The surface this nanobody covers on 3-hydroxybutyryl-CoA dehydratase is an exposed β-strand edge, flanked by a largely hydrophobic helical patch and several loops. The structures here are computed, and the effect of each sequence change is inferred from those predictions rather than measured.

The target sequence is: MKEISKGDVFILPAKNVTQAMINHYADAAEDHNPLHIDPEFAKTTRFGGTIAHGMLSVAFIQELMIRTFGRVWLENGVIEVSFMAPVRPGEVITTEAKVTKAVPAEGQGDKLQIRMQVVCLNGKKEKVIKGTTEVIVS

The starting nanobody is: QVQLQESGGGLVEAGGSLRLSCLGSGLSPRFIKMGWFRQAPGKEREFVASIKLSDGSTNYADSVKGRFTISRDNAKNTVYLQMSSLKPEDTAVYYCAGSARGGVRVWGQGTQVTVSS

Computed backbone of the complex, before any changes:
Amino acid sequence: MKEISKGDVFILPAKNVTQAMINHYADAAEDHNPLHIDPEFAKTTRFGGTIAHGMLSVAFIQELMIRTFGRVWLENGVIEVSFMAPVRPGEVITTEAKVTKAVPAEGQGDKLQIRMQVVCLNGKKEKVIKGTTEVIVS
Amino acid sequence: QVQLQESGGGLVEAGGSLRLSCLGSGLSPRFIKMGWFRQAPGKEREFVASIKLSDGSTNYADSVKGRFTISRDNAKNTVYLQMSSLKPEDTAVYYCAGSARGGVRVWGQGTQVTVSS
Repeated sequence: MKEISKGDVFILPAKNVTQAMINHYADAAEDHNPLHIDPEFAKTTRFGGTIAHGMLSVAFIQELMIRTFGRVWLENGVIEVSFMAPVRPGEVITTEAKVTKAVPAEGQGDKLQIRMQVVCLNGKKEKVIKGTTEVIVS
Repeated sequence: QVQLQESGGGLVEAGGSLRLSCLGSGLSPRFIKMGWFRQAPGKEREFVASIKLSDGSTNYADSVKGRFTISRDNAKNTVYLQMSSLKPEDTAVYYCAGSARGGVRVWGQGTQVTVSS
């Protein structure tokens, strides 16, 4: 990663969130709460149907960070988020990141501290998750 | 808010007490640590207290030691902050946070605590 500057924007291609995707994530994350995977249970809740795990949206942010920064993201990347809205099967989610800082890392003169504002948006451009990421690169 | 919901804030006189609650819904990720931070107007968010969910060990900011107690009720998936001997400088928005594996932190929406003199 050679040229990252304040204002740069990175976008993950849209994800079609399906019940199959949610079920696959449930297996991978070992989180089989029936709200996510059991339509009969979920329709009795205030959500009226299944919803994706909040951490599925974080996984989209992680994927964008890995595509942007590669292995270094796995070494020292940090994510802080707030969940804004549930994600339902059938929704199309886009993930966007904008660089808000790209400065020399304090006390690490040959390294660069990158901070980004990140968001996942549904098809109506409503935020479902928002937050920041931070990584130190060489 | 699906993941973390704070409650229990309000107005209280100096010397008084409040108990904040943070409900991690039964749908929350499995946090390894939960805690409280606060932010006064015009100031950066600062750490208040944390509790490690595996063993119940706690950590406190020096400014609240002896006055605040963090605790948990795993059956209710809830973390509490008991605040005693409140001072006007404790006035802030109090945020619940949960830390998950992989460098992920999740924030609640916050609850206002105002301590009048």

Numbering is sequential along each chain, with no antibody scheme. The binder's Gly103 and Arg105 in CDR3, together with framework Trp107, pair backbone to backbone with the target strand at Ile79 and Val81. Binder Val104 rests on target Met55 and Val58, while Val106 and Gln3 meet target Phe83. From CDR1, Pro29 also covers target Met55, and Leu27 lies against target Leu35 and Phe47. Each mutant is compared with the parent sequence, meaning the best design so far.

Once p.Gly103Ser is introduced, the nanobody becomes a tighter binder in the prediction. Position 103 keeps its backbone hydrogen bond to target Ile79, and the new side chain settles against target Val78. That added packing, perhaps with a less flexible backbone, plausibly steadies the strand pairing. Ser103 is carried forward.

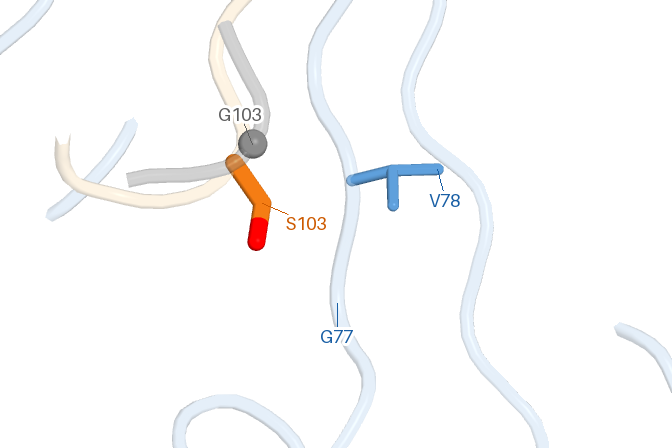
The p.Gly103Ser site, with the old residue in gray, the new side chain in orange, and target Gly77 and Val78 in blue. Dashes in these pictures mark polar contacts in a single prediction; the text counts only contacts that most of the models share.

The predicted effect of p.Gly26Glu, p.Ser28Leu and p.Gly102Ala on binding, judged against the parent sequence, is a reduction. Leu28 finds a new contact on target Phe83, but the backbone hydrogen bonds from Gly26 to target Asn33 and from Gly102 to target Gln62 fade to glancing contacts. The glycines may permit backbone shapes that their replacements resist.

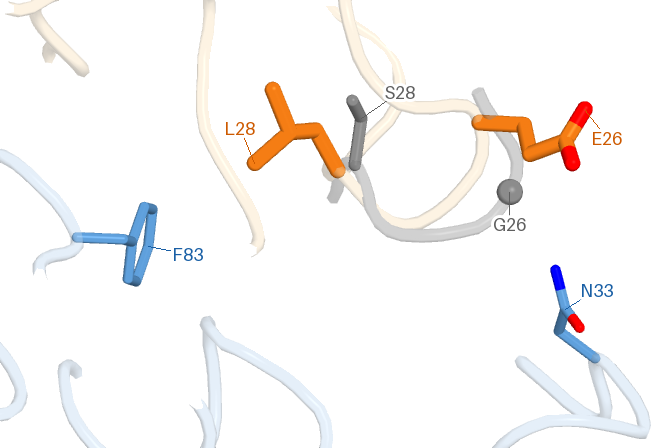
Binder p.Gly26Glu and p.Ser28Leu beside target Asn33 and Phe83.

With p.Pro29Trp, p.Ser103Val and p.Val104Gly, predicted binding weakens sharply. The binder can no longer be placed reliably, so only the old contacts offer clues. Glycine removes the side chain that lay on target Met55, Val58 and Ile79, and tryptophan may crowd the spot where Pro29 met that methionine.

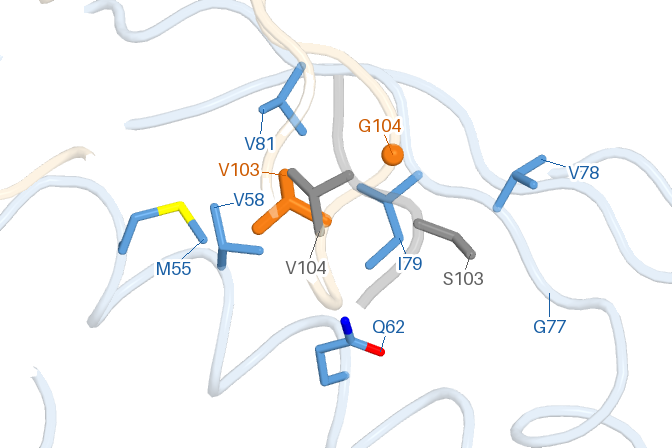
Binder p.Ser103Val and p.Val104Gly, laid onto the parent's pose, near target Met55, Val58, Val78 and Ile79.

The mutant carrying p.Ser103Asp, p.Val104Leu and p.Val106Thr shows much poorer predicted binding, again without a trustworthy arrangement. Aspartate would put a charge beside target Val78, leucine would need more room against the helix, and threonine would bring a hydroxyl to target Phe83. Any of these could contribute.

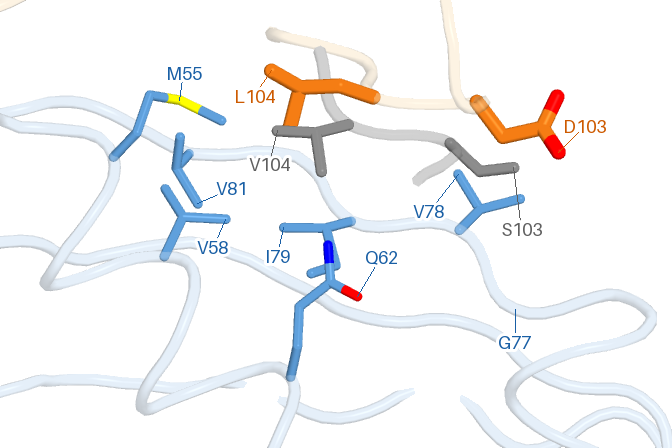
Binder p.Val104Leu and p.Ser103Asp with target Met55, Val58, Val78 and Ile79.

The binder is changed by p.Arg30Asn and p.Gly102Tyr, and what follows for predicted binding is essentially no net effect. Hydrogen bonds to the backbone of target Glu30 and to target Gln62 are lost, and binder Pro29 moves from target Met55 to Asp31. Neither bond appears indispensable, which cautions against blaming the earlier reduction on position 102. The parent sequence stays.

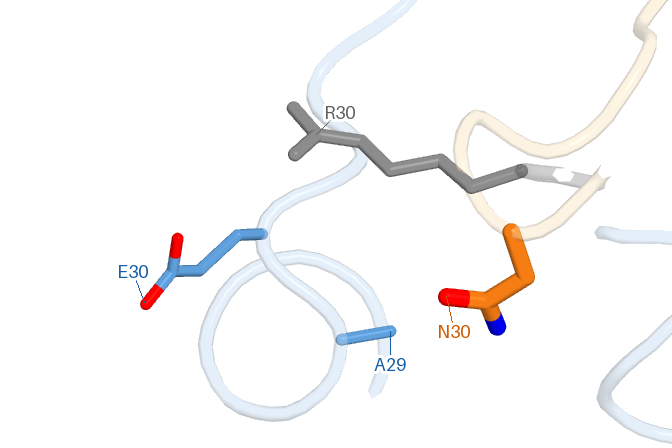
Binder p.Arg30Asn beside target Ala29 and Glu30.

If p.Ser28Thr and p.Met34Val are tested together, the mutant is expected to come out ahead of the parent sequence. Neither CDR1 position holds a steady contact before or after, although binder Arg105 now leans on target Glu80. The contacts do not directly explain the gain, which may reflect a change in how the loop sits. Both substitutions are kept.

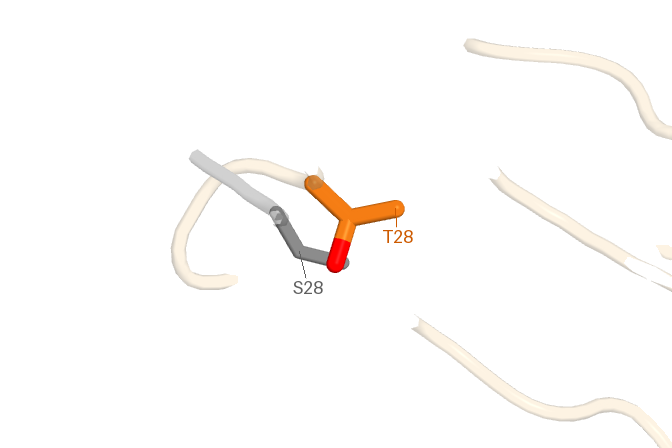
Binder p.Ser28Thr, with no target residue close enough to draw.

Once p.Pro29Ser is introduced, the nanobody is predicted to become a weaker binder. Position 29 lets go of target Met55 and the binder shifts, also separating Val104 from that methionine and Leu27 from target Ile51. A new salt bridge from binder Arg30 to target Asp31 apparently cannot compensate. Proline's rigid, nonpolar ring probably helps position CDR1.

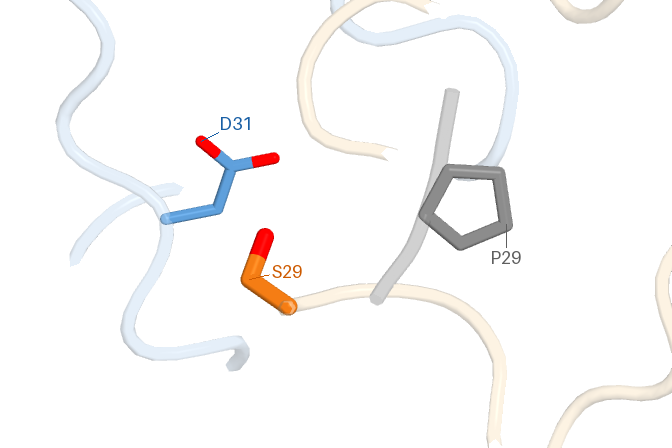
Binder p.Pro29Ser near target Asp31, with the old binder laid onto the new pose.

The computed effect of p.Arg101Ile, p.Val104Ile and p.Arg105Tyr on binding is a reduction. Tyr105 preserves the strand pairing and lies across target Val78 and Glu80, but forfeits arginine's salt bridge to the latter. Ile104 retains target Met55 and Val58 while losing Ile79, and position 101 no longer brushes the methionine. Lost charge pairing or a poorer fit at 104 could be responsible.

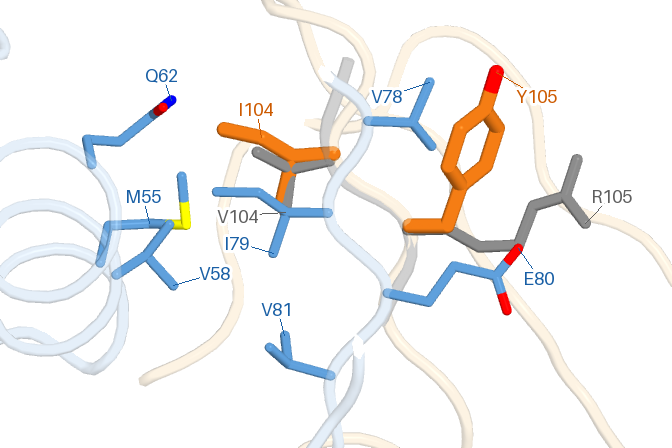
Binder p.Arg105Tyr and p.Val104Ile with target Met55, Val58, Val78, Ile79 and Glu80.

With p.Leu27Phe, p.Pro29Glu and p.Ser103Thr, modelled binding weakens greatly. The binder shifts and both CDR1 positions disengage, giving up target Leu35, Ile51 and Met55. Thr103 keeps its backbone bond but loses target Val78, and Val104 also leaves the methionine. So broad a loss of nonpolar contact probably explains the drop.

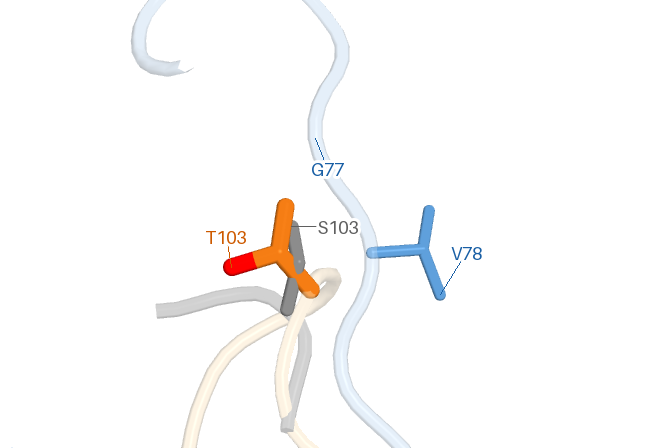
Binder p.Ser103Thr beside target Gly77 and Val78.

The mutant combining p.Pro29Ser and p.Ser54Arg shows poorer predicted binding. Position 54, in CDR2, makes no steady contact either way. The binder shifts and sheds the same contacts with target Met55 and Ile51 as with Ser29 alone, though Gln1 gains target Phe47. Losing the proline is the likely cause.

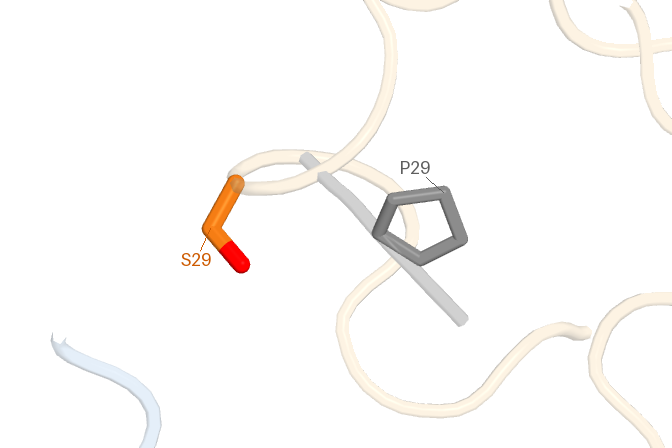
Binder p.Pro29Ser, with the old binder laid onto the new pose and no target residue close enough to draw.

The binder is changed by p.Arg30Thr, and the prediction is no appreciable effect on binding. Arginine only grazes target Glu30 in this parent, and threonine has no steady partner, so there seems little to lose. The substitution is not adopted here.

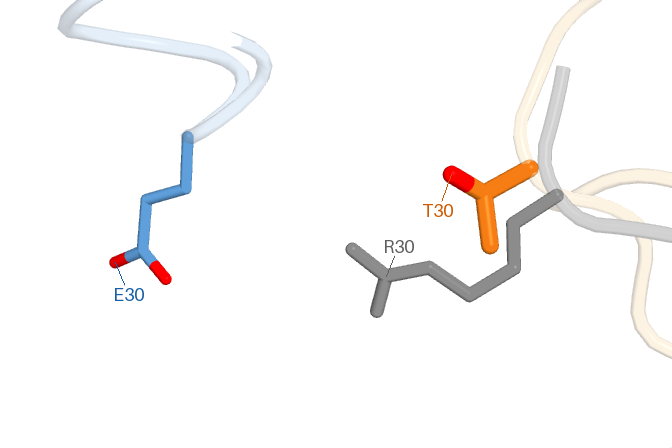
Binder p.Arg30Thr beside target Glu30.

If p.Ser54Arg is tested alone, it is expected to come out about level with the parent sequence, which is retained. Neither side chain engages the target, supporting the view that Ser29 was the liability in the earlier pair.

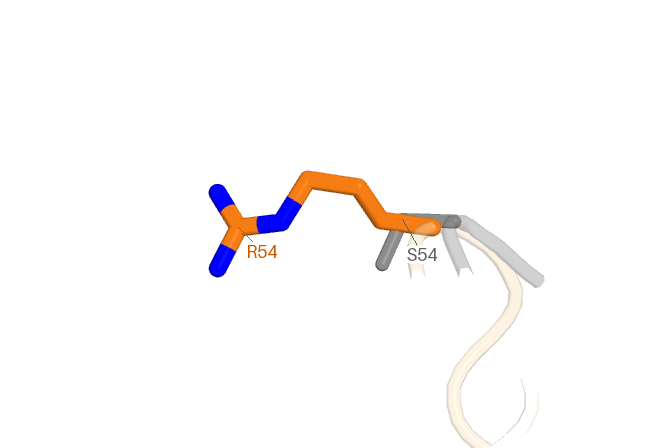
Binder p.Ser54Arg, with no target residue within drawing range.

Once p.Arg101Lys, p.Val104Thr and p.Arg105Lys are introduced, the nanobody is predicted to bind neither more tightly nor more weakly. Thr104, branched and sized like valine, keeps target Met55, Val58 and Ile79, suggesting that shape matters here. Lys101 still skims the methionine. Lys105 retains the strand pairing and rests on target Glu80 without a salt bridge, so that bridge looks dispensable. The parent sequence is unchanged.

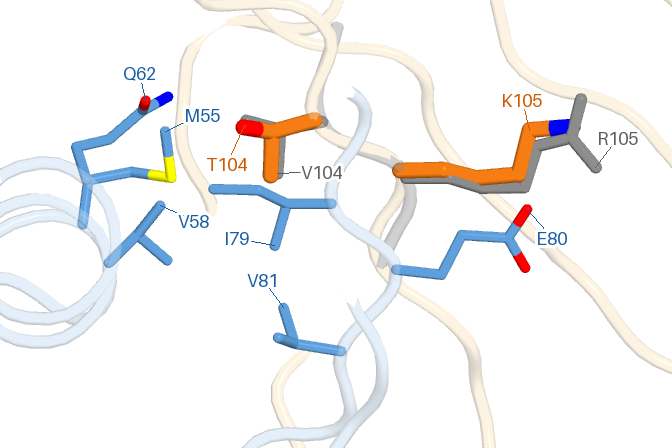
Binder p.Val104Thr and p.Arg105Lys with target Met55, Val58, Ile79 and Glu80.

The predicted effect of p.Arg30Thr, p.Ile32Tyr and p.Ser54Arg on binding, judged against the parent sequence, is an improvement. The binder shifts so that Thr30 takes over target Met55 from Pro29 and Val104, while Gln1 gains target Phe47 and Leu27 leaves target Ile51. Tyr32 and Arg54 have no steady partners. Since Thr30 and Arg54 were each neutral alone, either Tyr32 or the combination presumably favors the new seating. All three are carried forward.

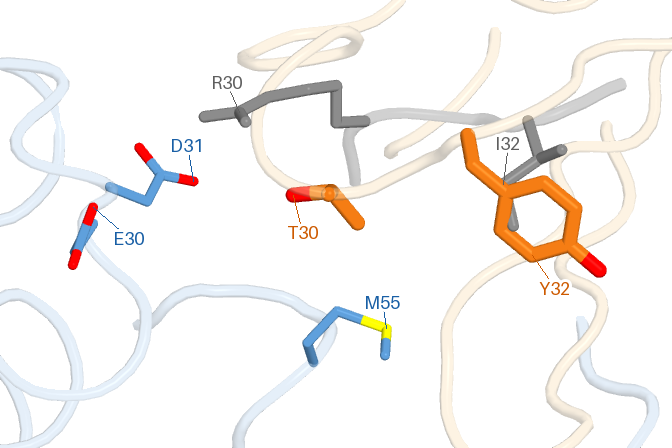
Binder p.Arg30Thr and p.Ile32Tyr with target Glu30, Asp31 and Met55.

With p.Gly102Leu and p.Val104Asp, predicted binding weakens severely, and no dependable complex emerges. Val104 had been lying on target Val58 and Ile79, where burying a carboxylate should be costly. Leucine adds bulk near target Gln62 and Gly77, but the earlier tolerance of Tyr102 makes aspartate the stronger suspect.

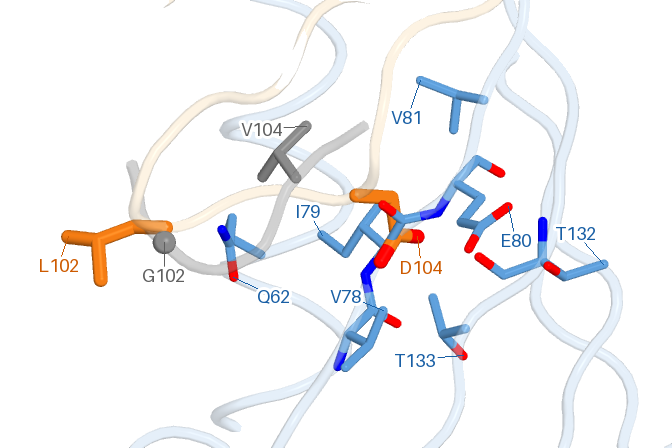
Binder p.Val104Asp and p.Gly102Leu, laid onto the parent's pose, near target Gln62, Val78, Ile79 and Val81.

The mutant bearing p.Ser103Gln, p.Val104His and p.Arg105Ala shows far poorer computed binding, and its placement is uncertain. Larger polar groups replace the compact ones against target Val78, Val58 and Ile79, while alanine shortens the side chain lying on target Glu80. The paired strand may no longer seat, though the individual effects cannot be separated.

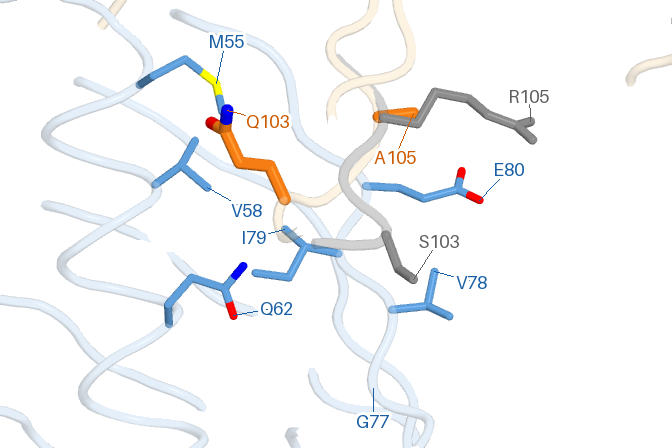
Binder p.Arg105Ala and p.Ser103Gln, laid onto the parent's pose, near target Val78, Ile79 and Glu80.

The binder is changed by p.Arg105Ala and p.Val106Phe, and what follows for predicted binding is a large impairment. Ala105 keeps the backbone bonds and still touches target Glu80, which gains a salt bridge with binder Arg45. Phe106 extends beyond target Phe83 to Met55, Val58 and Val81, while binder Thr30 loses the methionine. The ring may displace CDR1, but the contacts do not readily explain so large a drop.

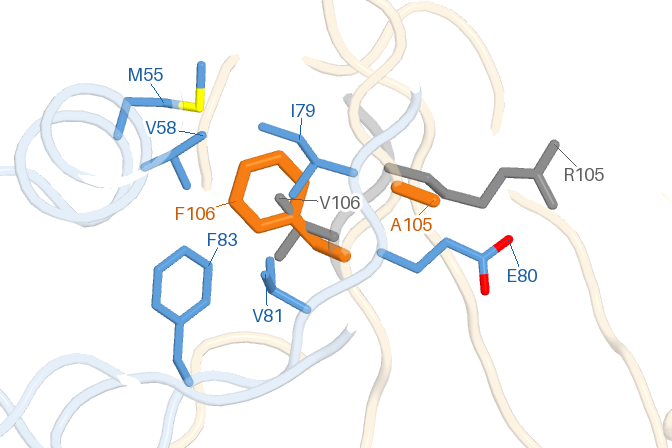
Binder p.Val106Phe and p.Arg105Ala with target Met55, Val58, Glu80, Val81 and Phe83.

The best design overall carries p.Ser28Thr, p.Arg30Thr, p.Ile32Tyr, p.Met34Val, p.Ser54Arg and p.Gly103Ser. It is predicted to bind far better than the starting nanobody, with moderate confidence in the modelled interface.

Its sequence is: QVQLQESGGGLVEAGGSLRLSCLGSGLTPTFYKVGWFRQAPGKEREFVASIKLRDGSTNYADSVKGRFTISRDNAKNTVYLQMSSLKPEDTAVYYCAGSARGSVRVWGQGTQVTVSS

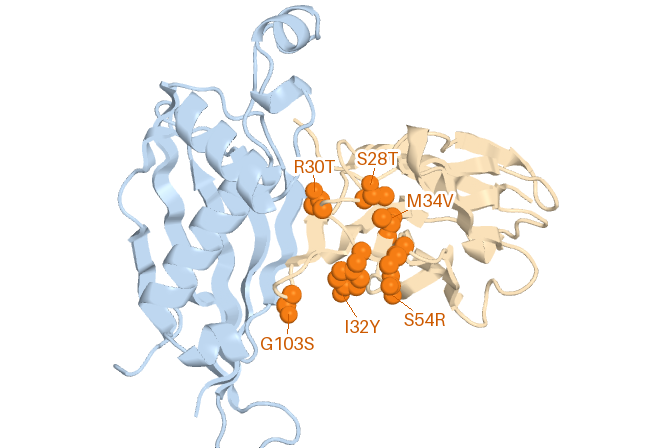
The whole final complex, with the target in pale blue, the binder in pale orange, and side chains that differ from the start as orange spheres.

The predictions favor a binder whose residues 103 to 107 pair with the target strand at Ile79 and Val81. Along that stretch they prefer a small serine at 103 against target Val78, a valine-shaped side chain at 104 against target Val58 and Ile79, arginine or lysine at 105 over target Glu80, and a compact valine at 106 on target Phe83. The framework contributes too, with Trp107 hydrogen bonding to target Glu80, Gln3 and Gln109 meeting target Phe83, and Gln1 on target Phe47, though none of these was varied.

In CDR1 the predictions favor keeping Pro29 and covering target Met55, as Thr30 does in the best design, and positions without direct contacts can also matter. They disfavor mutants that put charge or bulk at 103 and 104, remove the side chain at 104, or place an aromatic ring at 106, although each of those warnings comes from substitutions made in combination.